The starting design is a nanobody of 118 residues directed at a cupin domain-containing protein from Alphaproteobacteria.

Target sequence: MQFLHLTEDNDGISHFSEVPIQMAATDFAPPAPSMPVSPSEPATALLYLVLPAGWSGEKHPSPRRQVAFCLAGQLRVEAGDGETREIGPGGIWRMEDTDGAGHTTSVIGPENVQLAIVQL

Starting nanobody: EVQLVESGGGLVQPGGSLRLSCTASGMDFKILAMGWYRQAPGNQRELAATILGKRYREYADSVKGRFTISRDKNTVYLQMNSLKPEDTAVYYCHLLFYGINGRFARYWGQGTQVTVSS

Computed backbone of the complex, before any changes:
């Protein structure tokens, strides 16, 4: 498991990286067999949203630290450094570009994008 | 309720200067972007200058080196120097923010006419 990480450098320009999720064998639900579990992380809210097909947003920083889970459709995201990534179903996108140039987002293809967003 | 108050603008000769200001009120929101777009007759509204996040400044190529955007809390200023006839447009204050209700919102000012002619 990994997530796409969007972070800012000292000049306020956002960049992508791919971050492996650390997993450890854990007795999460005794007496069930152990399973790989990540460290827990505090969160403040969960929301769901739909971006219609053809939707495109203006460049902006993320409003807060958050993780988006793509449930359906396809996004294209451009970081402040100009690099683009596509995020489809099963994609995990961690946004921490909160104070600088930010990023742009557009829906690609004919389908609406469905996201779950966990705010940290 | 968020409100935008614009000031500045007017008629100026080529080579002249103007200073626009825009103040956002209606507390308890995070400003994501604040600045100006402009629209000349018959054209689409286009970015002139904006501040993204806390201090990241972005300018249209056509105004770089002549316009300077700055921000003091909820007020942005656009210093427009070396004005040209092609800068003639209505300048709209643009605010993108994230409210306490967890939603994005975009506001436009009423528009300020800038006219550069002899």
């Amino acid at each position: 498991m990994q997530f796409l990480h969007l972070t800012e450098d000292n000049d306020g320009i956002s960049h992508f990286s791919e971050v492996p999720i650390q997993m450890a064998a854990t007795d999460f639900a005794p007496p069930a067999p152990s399973m790989p579990v990540s460290p827990s992380e505090p969160a403040t809210a969960l929301l769901y949203l739909v971006l219609p097909a053809g939707w495109s947003g203006e460049k902006h920083p993320s409003p807060r630290r958050q993780v988006a889970f793509c449930l359906a459709g396809q996004l294209r995201v451009e970081a402040g450094d100009g690099e683009t990534r596509e995020i489809g179903p099963g994609g995990i996108w961690r946004m921490e570009d909160t104070d600088g140039a930010g990023h742009t987002t557009s829906v690609i293809g004919p389908e609406n994008v469905q996201l779950a967003i966990v705010q940290l | 309720e968020v409100q935008l108050v614009e000031s500045g603008g007017g008629l100026v000769q080529p080579g002249g200067s103007l200073r626009l200001s825009c103040t956002a009120s209606g507390m308890d929101f995070k400003i994501l972007a604040m600045g100006w777009y402009r629209q000349a007759p018959g054209n689409q509204r286009e970015l002139a200058a904006t501040i993204l996040g806390k201090r990241y400044r972005e300018y249209a190529d056509s105004v770089k080196g002549r316009f300077t955007i700055s921000r003091d809390k909820n007020t942005v200023y656009l210093q427009m120097n070396s004005l040209k006839p092609e800068d003639t447009a209505v300048y709209y204050c643009h605010l993108l923010f994230y409210g306490i209700n967890g939603r994005f919102a975009r506001y436009w000012g009423q528009g300020t006419q800038v006219t550069v002619s002899s």

The structures and every change in binding described here come from computation, and none has been confirmed by measurement. Numbering runs sequentially along each chain, without an antibody scheme, and residues belong to the nanobody unless called the target's.

The nanobody sits mainly on two target loops. Lys30 and Leu32 of CDR1, with Leu96, Tyr98 and Phe104 of CDR3, gather around the target's His60, Pro61 and Pro63. In CDR2, Leu52, Lys54 and Tyr56 cover the target's loop from Asp99 to Ala101. Salt bridges join Lys54 to the target's Asp99, Glu58 to the target's Lys59, and Arg106 to the target's own Glu58. This design is the first reference, and each round modifies the best design so far.

Round 1 changes Leu52 to Trp and Glu58 to Tyr, and the predicted interaction is greatly weakened. Leu52 rests against the target's Lys59 and Ala101, and Glu58 pairs with that same lysine. The variant has no reliable pose, perhaps because it adds bulk while removing a complementary charge.

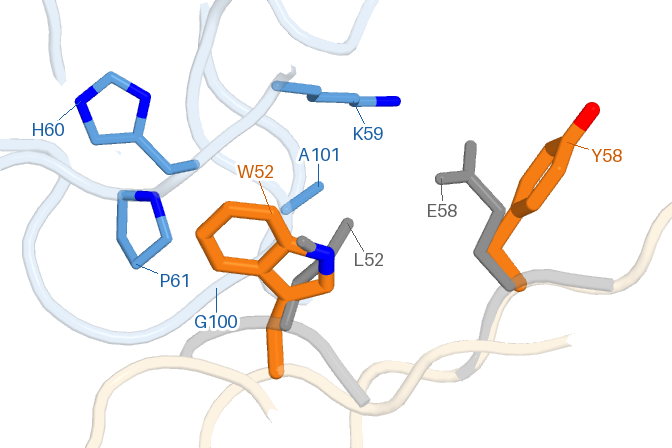
Leu52 to Trp and Glu58 to Tyr, laid onto the earlier pose near the target's Lys59 and Ala101, with old side chains gray, new ones orange and target residues blue. Here and below, any dashes link polar atoms that lie close in one sampled model; the text counts only contacts that most of the models share.

Round 2 takes Ala33 to Val and Phe97 to Ile, and the nanobody is now expected to bind more readily. Ala33, in CDR1, has no steady contact, whereas the larger valine reaches the target's His60. Position 97, in CDR3, makes no lasting contact either way. The added packing is a plausible cause, though untested alone, and both substitutions enter the reference.

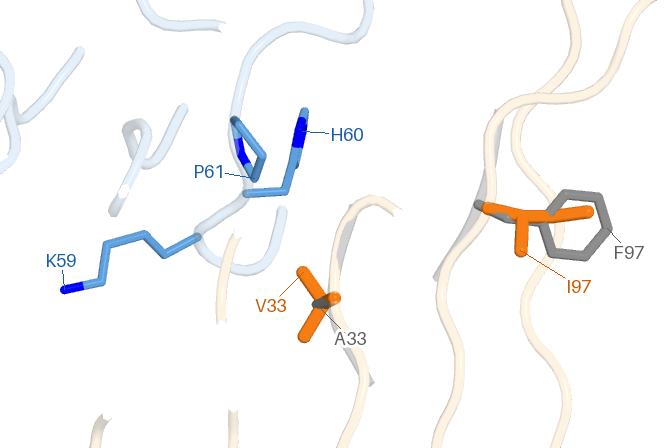
Ala33 to Val and Phe97 to Ile, with the target's Lys59, His60 and Pro61.

Round 3 combines Leu32 to Gly, Arg55 to Asp, His94 to Tyr and Phe104 to Trp, a large predicted downgrade. No dependable pose emerges. Glycine removes the side chain lying on the target's Pro61 and Pro63, and tryptophan may crowd the target's His60. Arg55, in CDR2, had hydrogen bonded to the backbone of the target's Asn10, while His94, in CDR3, only grazed the target's Glu58.

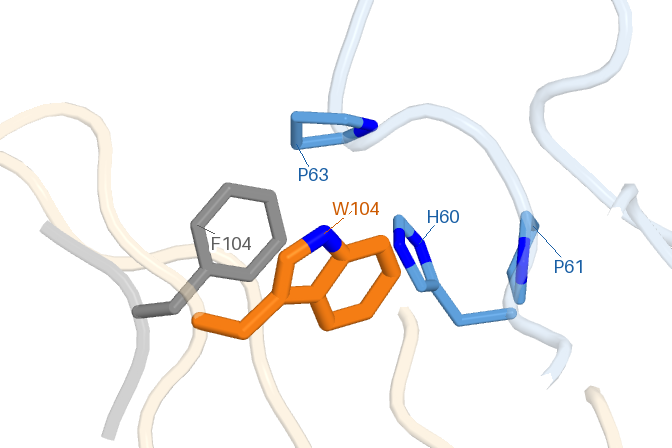
Phe104 to Trp, laid onto the earlier pose beside the target's His60, Pro61 and Pro63.

In round 4, with Val33 to Asp, Gly53 to Ala, Leu96 to Ile and Arg106 to Lys, the modelled interaction is much weaker. The variant cannot be placed with confidence. Aspartate puts a charge where valine packed against the target's His60, which may be costly. The subtler changes affect Leu96's contact with that histidine, Arg106's salt bridge and a CDR2 glycine skimming the target's Pro61, Asp99 and Gly100.

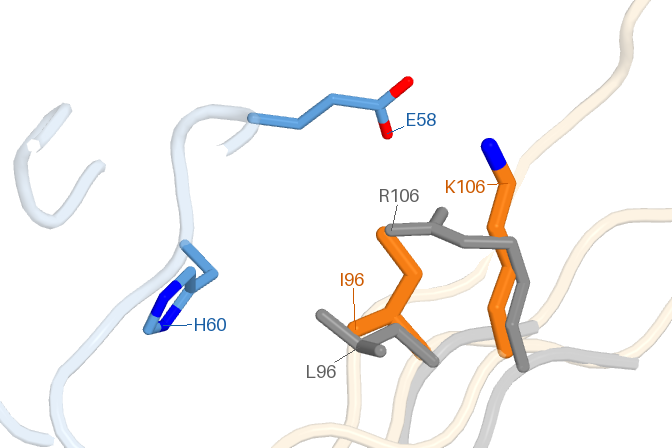
Arg106 to Lys and Leu96 to Ile, laid onto the earlier pose with the target's Glu58 and His60.

With Val33 to Ile and Arg106 to Lys in round 5, the nanobody is predicted to bind about as before. Isoleucine still meets the target's His60, although Leu96 loses its contact there, and lysine keeps the salt bridge to the target's Glu58. Both substitutions preserve the chemistry of their positions, and the reference stands.

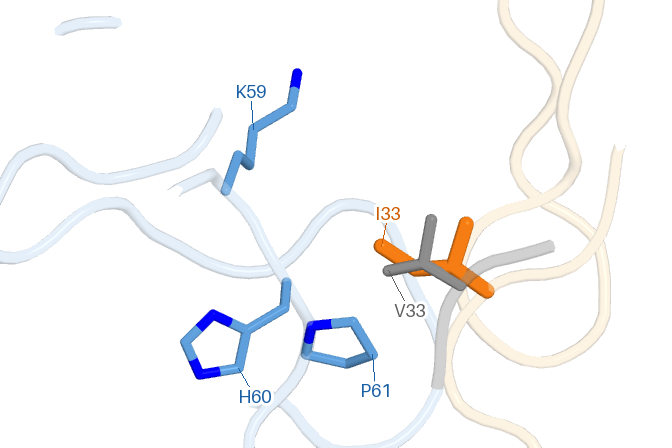
Val33 to Ile beside the target's Lys59, His60 and Pro61.

Think of round 6, Leu52 to Phe, Leu96 to Trp, Tyr98 to Met and Phe104 to Leu, as a downgrade to predicted binding. Phe52 retains leucine's partners, and Trp96 spans the target's Glu58 and His60. Met98 stays on the target's Pro63 but loses tyrosine's hydrogen bond to the target's Gln119, and Leu104 only brushes the target's His60. These losses may outweigh the gains, which include Lys30 packing against the target's Pro63.

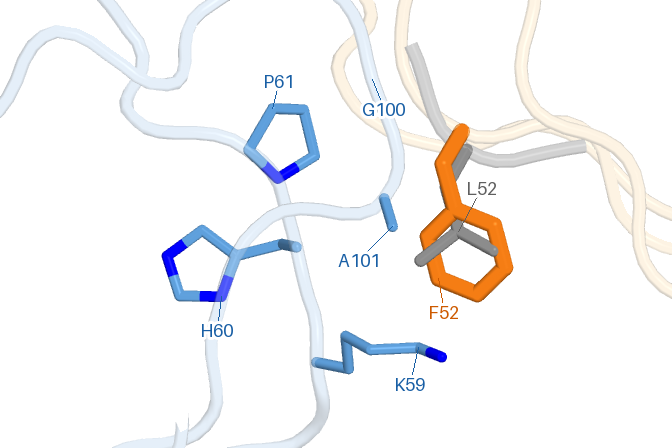
Leu52 to Phe near the target's Lys59, Pro61 and Ala101.

Round 7 changes Val33 to Met and Tyr98 to Lys, and the computed interaction is sharply weakened. There is no trustworthy pose. Lysine replaces the ring lying on the target's Pro63 and brings positive charge near the target's Arg64, while methionine may be too long for valine's place against the target's His60.

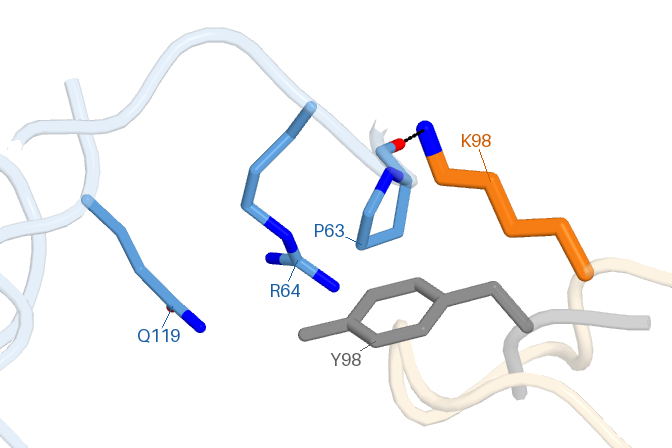
Tyr98 to Lys with the target's Pro63, Arg64 and Gln119.

After Leu52 to Tyr and Arg106 to Lys in round 8, the nanobody is expected to bind more readily. The partners are unchanged: Tyr52 lies against the target's Lys59 and Ala101, and Lys106 pairs with the target's Glu58. Since Lys106 was part of a neutral pair in round 5, tyrosine is the likelier contributor, perhaps by covering that surface more fully. Both are carried forward.

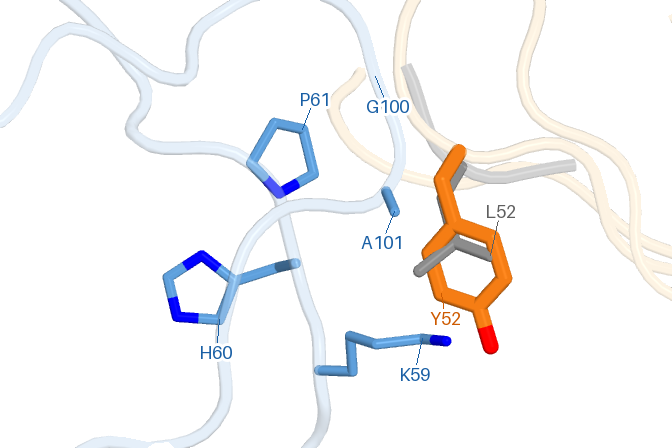
Leu52 to Tyr near the target's Lys59, Gly100 and Ala101.

Round 9, Leu32 to Trp, Tyr52 to Trp, Arg55 to Leu and Tyr56 to Met, amounts to a steep predicted downgrade. Its pose is unresolved. The tryptophans may overfill the sites on the target's Pro61 and Ala101. Leucine cannot reproduce arginine's side-chain hydrogen bonding near the target's Asn10, and methionine removes the ring covering the target's Ile13, Gly100 and Ala101.

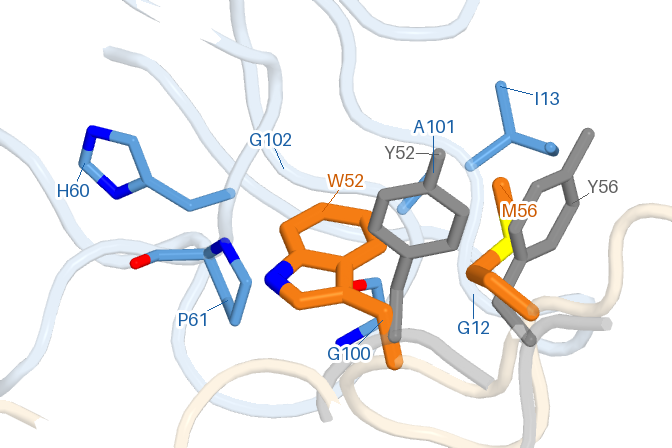
Tyr52 to Trp and Tyr56 to Met, laid onto the earlier pose near the target's Ile13, Pro61 and Ala101.

In the round 10 variant, Asp28 to Thr, Val33 to Ala, Arg57 to Pro and Phe104 to Glu, the predicted interaction is far weaker. No convincing pose is found. Alanine gives up valine's reach to the target's His60, and glutamate puts charge where a ring packed on the target's His60 and Pro63. Asp28 in CDR1 and Arg57 in CDR2 had no steady contacts, though proline could distort the backbone.

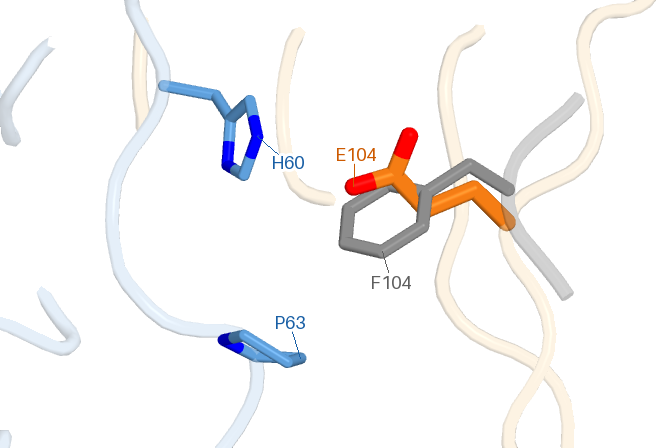
Phe104 to Glu beside the target's His60 and Pro63.

Round 11 makes Asp28 to Thr, Asn101 to Asp, Arg103 to Phe and Phe104 to Ile, and the nanobody is predicted to bind more readily. Of these, only position 104 steadily touches the target, keeping the target's His60 but letting go of its Pro63. Nearby, Leu32 gains that histidine, Leu96 shifts from it to the target's Glu58, and His94 hydrogen bonds to that glutamate. This repacking may explain the gain, but no single substitution can be credited. All four join the reference.

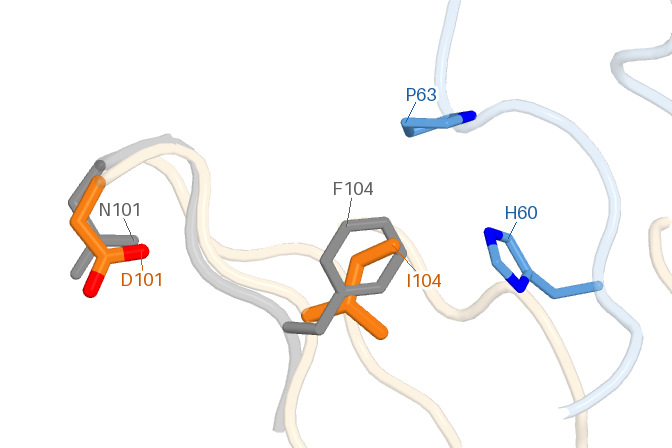
Phe104 to Ile and Asn101 to Asp, with the target's His60 and Pro63.

Think of round 12, Leu32 to Phe, Gly53 to Pro, Arg55 to Lys and Tyr98 to Phe, as a major downgrade to modelled binding. The pose becomes uncertain. Phe98 lacks the hydroxyl for the target's Gln119, and Phe32 may fit the target's His60 and prolines less well than leucine. Gly53 and Arg55 only skim the target, but proline could strain CDR2.

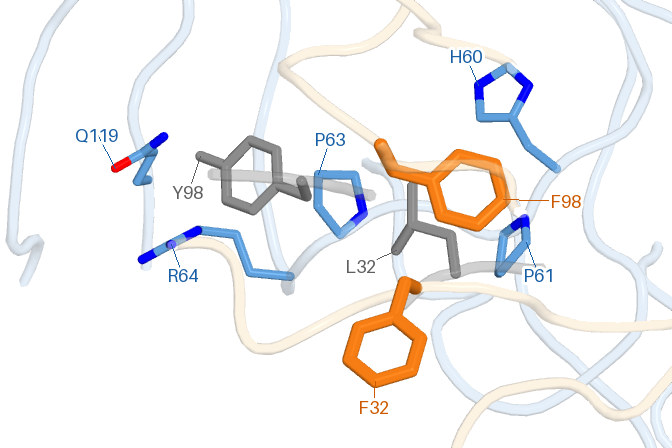
Tyr98 to Phe and Leu32 to Phe near the target's His60, Pro63 and Gln119.

With Leu96 to Asn and Tyr98 to Leu in round 13, the predicted interaction is greatly weakened. The polar Asn96 loses leucine's packing on the target's Glu58. Leu98 keeps the target's Pro63 but reaches neither its Arg64 nor its Gln119. His94's hydrogen bond and some CDR1 packing also go. New contacts, from Lys30 to the target's Thr98 backbone and from Ile104 to the target's Pro63, apparently do not compensate.

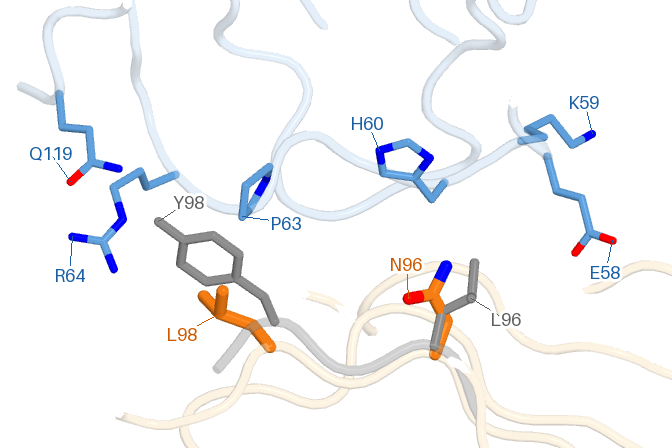
Tyr98 to Leu and Leu96 to Asn with the target's Glu58, Pro63, Arg64 and Gln119.

Round 14 brings Tyr52 to Pro, Tyr56 to Met, Glu58 to Arg and Tyr98 to Phe, and the nanobody is expected to bind far less readily. It has no credible pose. Both CDR2 rings on the target's Ala101 disappear, as does the hydroxyl for the target's Gln119, and arginine probably repels the target's Lys59 where glutamate attracted it.

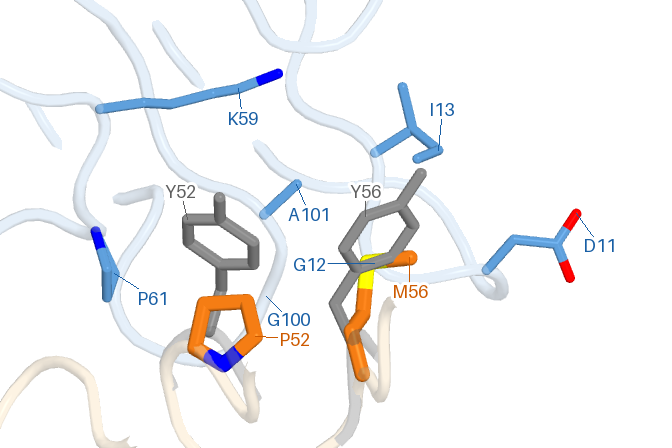
Tyr56 to Met and Tyr52 to Pro near the target's Ile13, Lys59 and Ala101.

Round 15, Val33 to Pro, Tyr56 to Asp, Leu96 to Phe and Tyr98 to Ser, is a severe predicted downgrade. The modelling settles on no placement. Small polar side chains likely cannot replace the tyrosines covering the target's Ile13 and Pro63. Proline and phenylalanine may also disturb the fit at the target's His60 and Glu58.

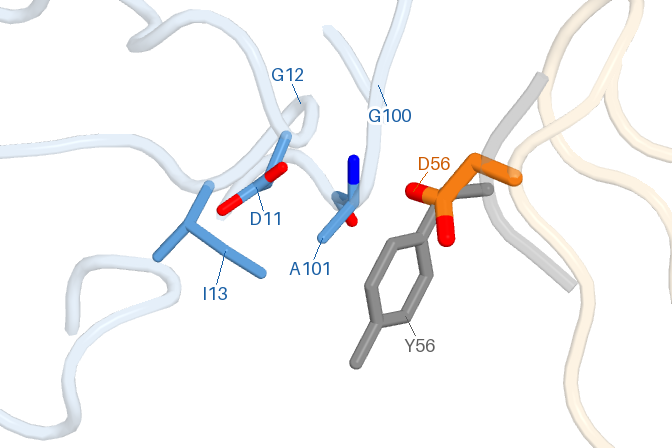
Tyr56 to Asp, laid onto the earlier pose by the target's Ile13, Gly100 and Ala101.

In round 16, with Leu32 to Gly and Leu96 to Phe, the computed interaction is much weaker. Again the pose is unreliable. Glycine would leave a gap over the target's His60, Pro61 and Pro63, while phenylalanine puts a rigid ring by the target's Glu58. Either could be responsible.

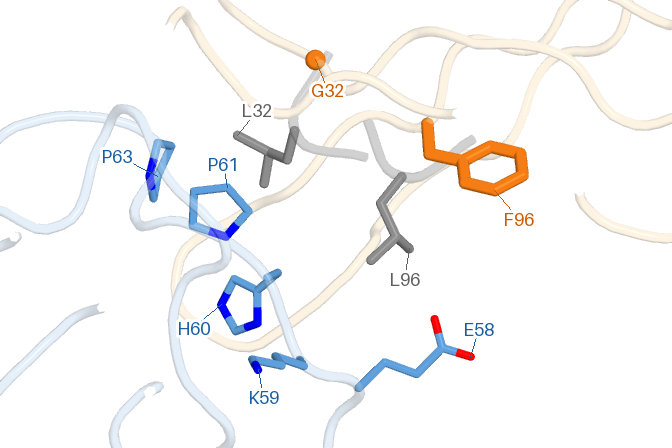
Leu32 to Gly and Leu96 to Phe along the target's loop from Glu58 to Pro63.

After Tyr56 to Gly and Glu58 to Gln in round 17, the nanobody is predicted to bind much less readily. Gly56 loses the target's Ile13 and merely grazes the target's Asp99 to Ala101, and neutral Gln58 forms no salt bridge with the target's Lys59. Lys54 also loses its salt bridge to the target's Asp99, and Lys30 its packing on the target's Pro63. CDR2's grip seems to loosen broadly, despite a new backbone hydrogen bond from Arg55 to that aspartate and Leu96 regaining the target's His60.

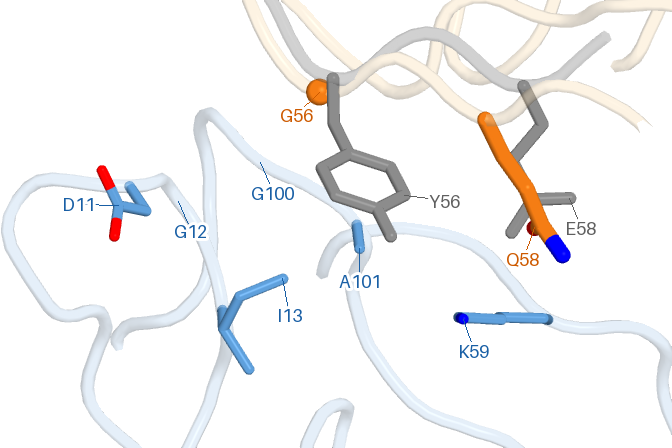
Tyr56 to Gly and Glu58 to Gln with the target's Ile13, Lys59, Gly100 and Ala101.

Think of round 18, Lys30 to Ile and Leu32 to Trp, as a large downgrade to predicted binding. No firm pose results. Isoleucine lacks the amine with which lysine can hydrogen bond to the backbone of the target's Pro63, and tryptophan may be too large for leucine's seat on the same loop.

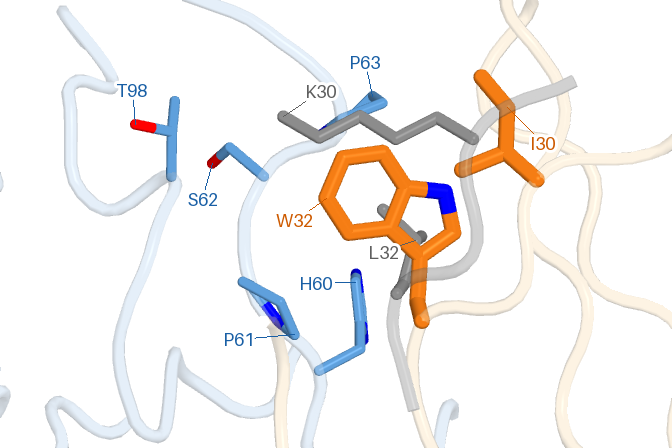
Leu32 to Trp and Lys30 to Ile near the target's His60, Pro61 and Pro63.

The best design overall is the reference from round 11. It differs from the start by Thr28, Val33, Tyr52, Ile97, Asp101, Phe103, Ile104 and Lys106. Its predicted binding is far better than the starting design's, and its modelled interface is moderately confident.

Final nanobody: EVQLVESGGGLVQPGGSLRLSCTASGMTFKILVMGWYRQAPGNQRELAATIYGKRYREYADSVKGRFTISRDKNTVYLQMNSLKPEDTAVYYCHLLIYGIDGFIAKYWGQGTQVTVSS

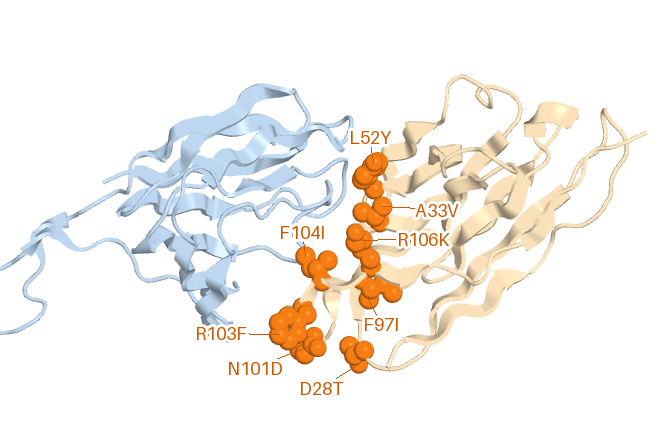
The whole final complex, with the target pale blue, the nanobody pale orange and side chains that differ from the start as orange spheres.

The predictions favor medium-sized aliphatic side chains around the target's loop from Glu58 to Pro63: leucine at 32 and 96, valine or isoleucine at 33, and isoleucine at 104. They favor tyrosine at 52 and 56, covering the target's Lys59, Ile13, Gly100 and Ala101, and at 98, where the ring meets the target's Pro63 and the hydroxyl reaches its Gln119. Polar partners complete the interface: Lys30 for the target's Pro63 backbone, Lys54 for its Asp99, Glu58 for its Lys59, and His94 plus a positive charge at 106 for its Glu58.

The predictions disfavor charges at the packing positions, glycine or aromatic rings at 32, tryptophan at 52, proline in CDR2, and loss of Tyr56, Tyr98 or the nanobody's acidic Glu58. Because every round changes several residues together, these preferences are inferences from combinations and are less certain for any one position.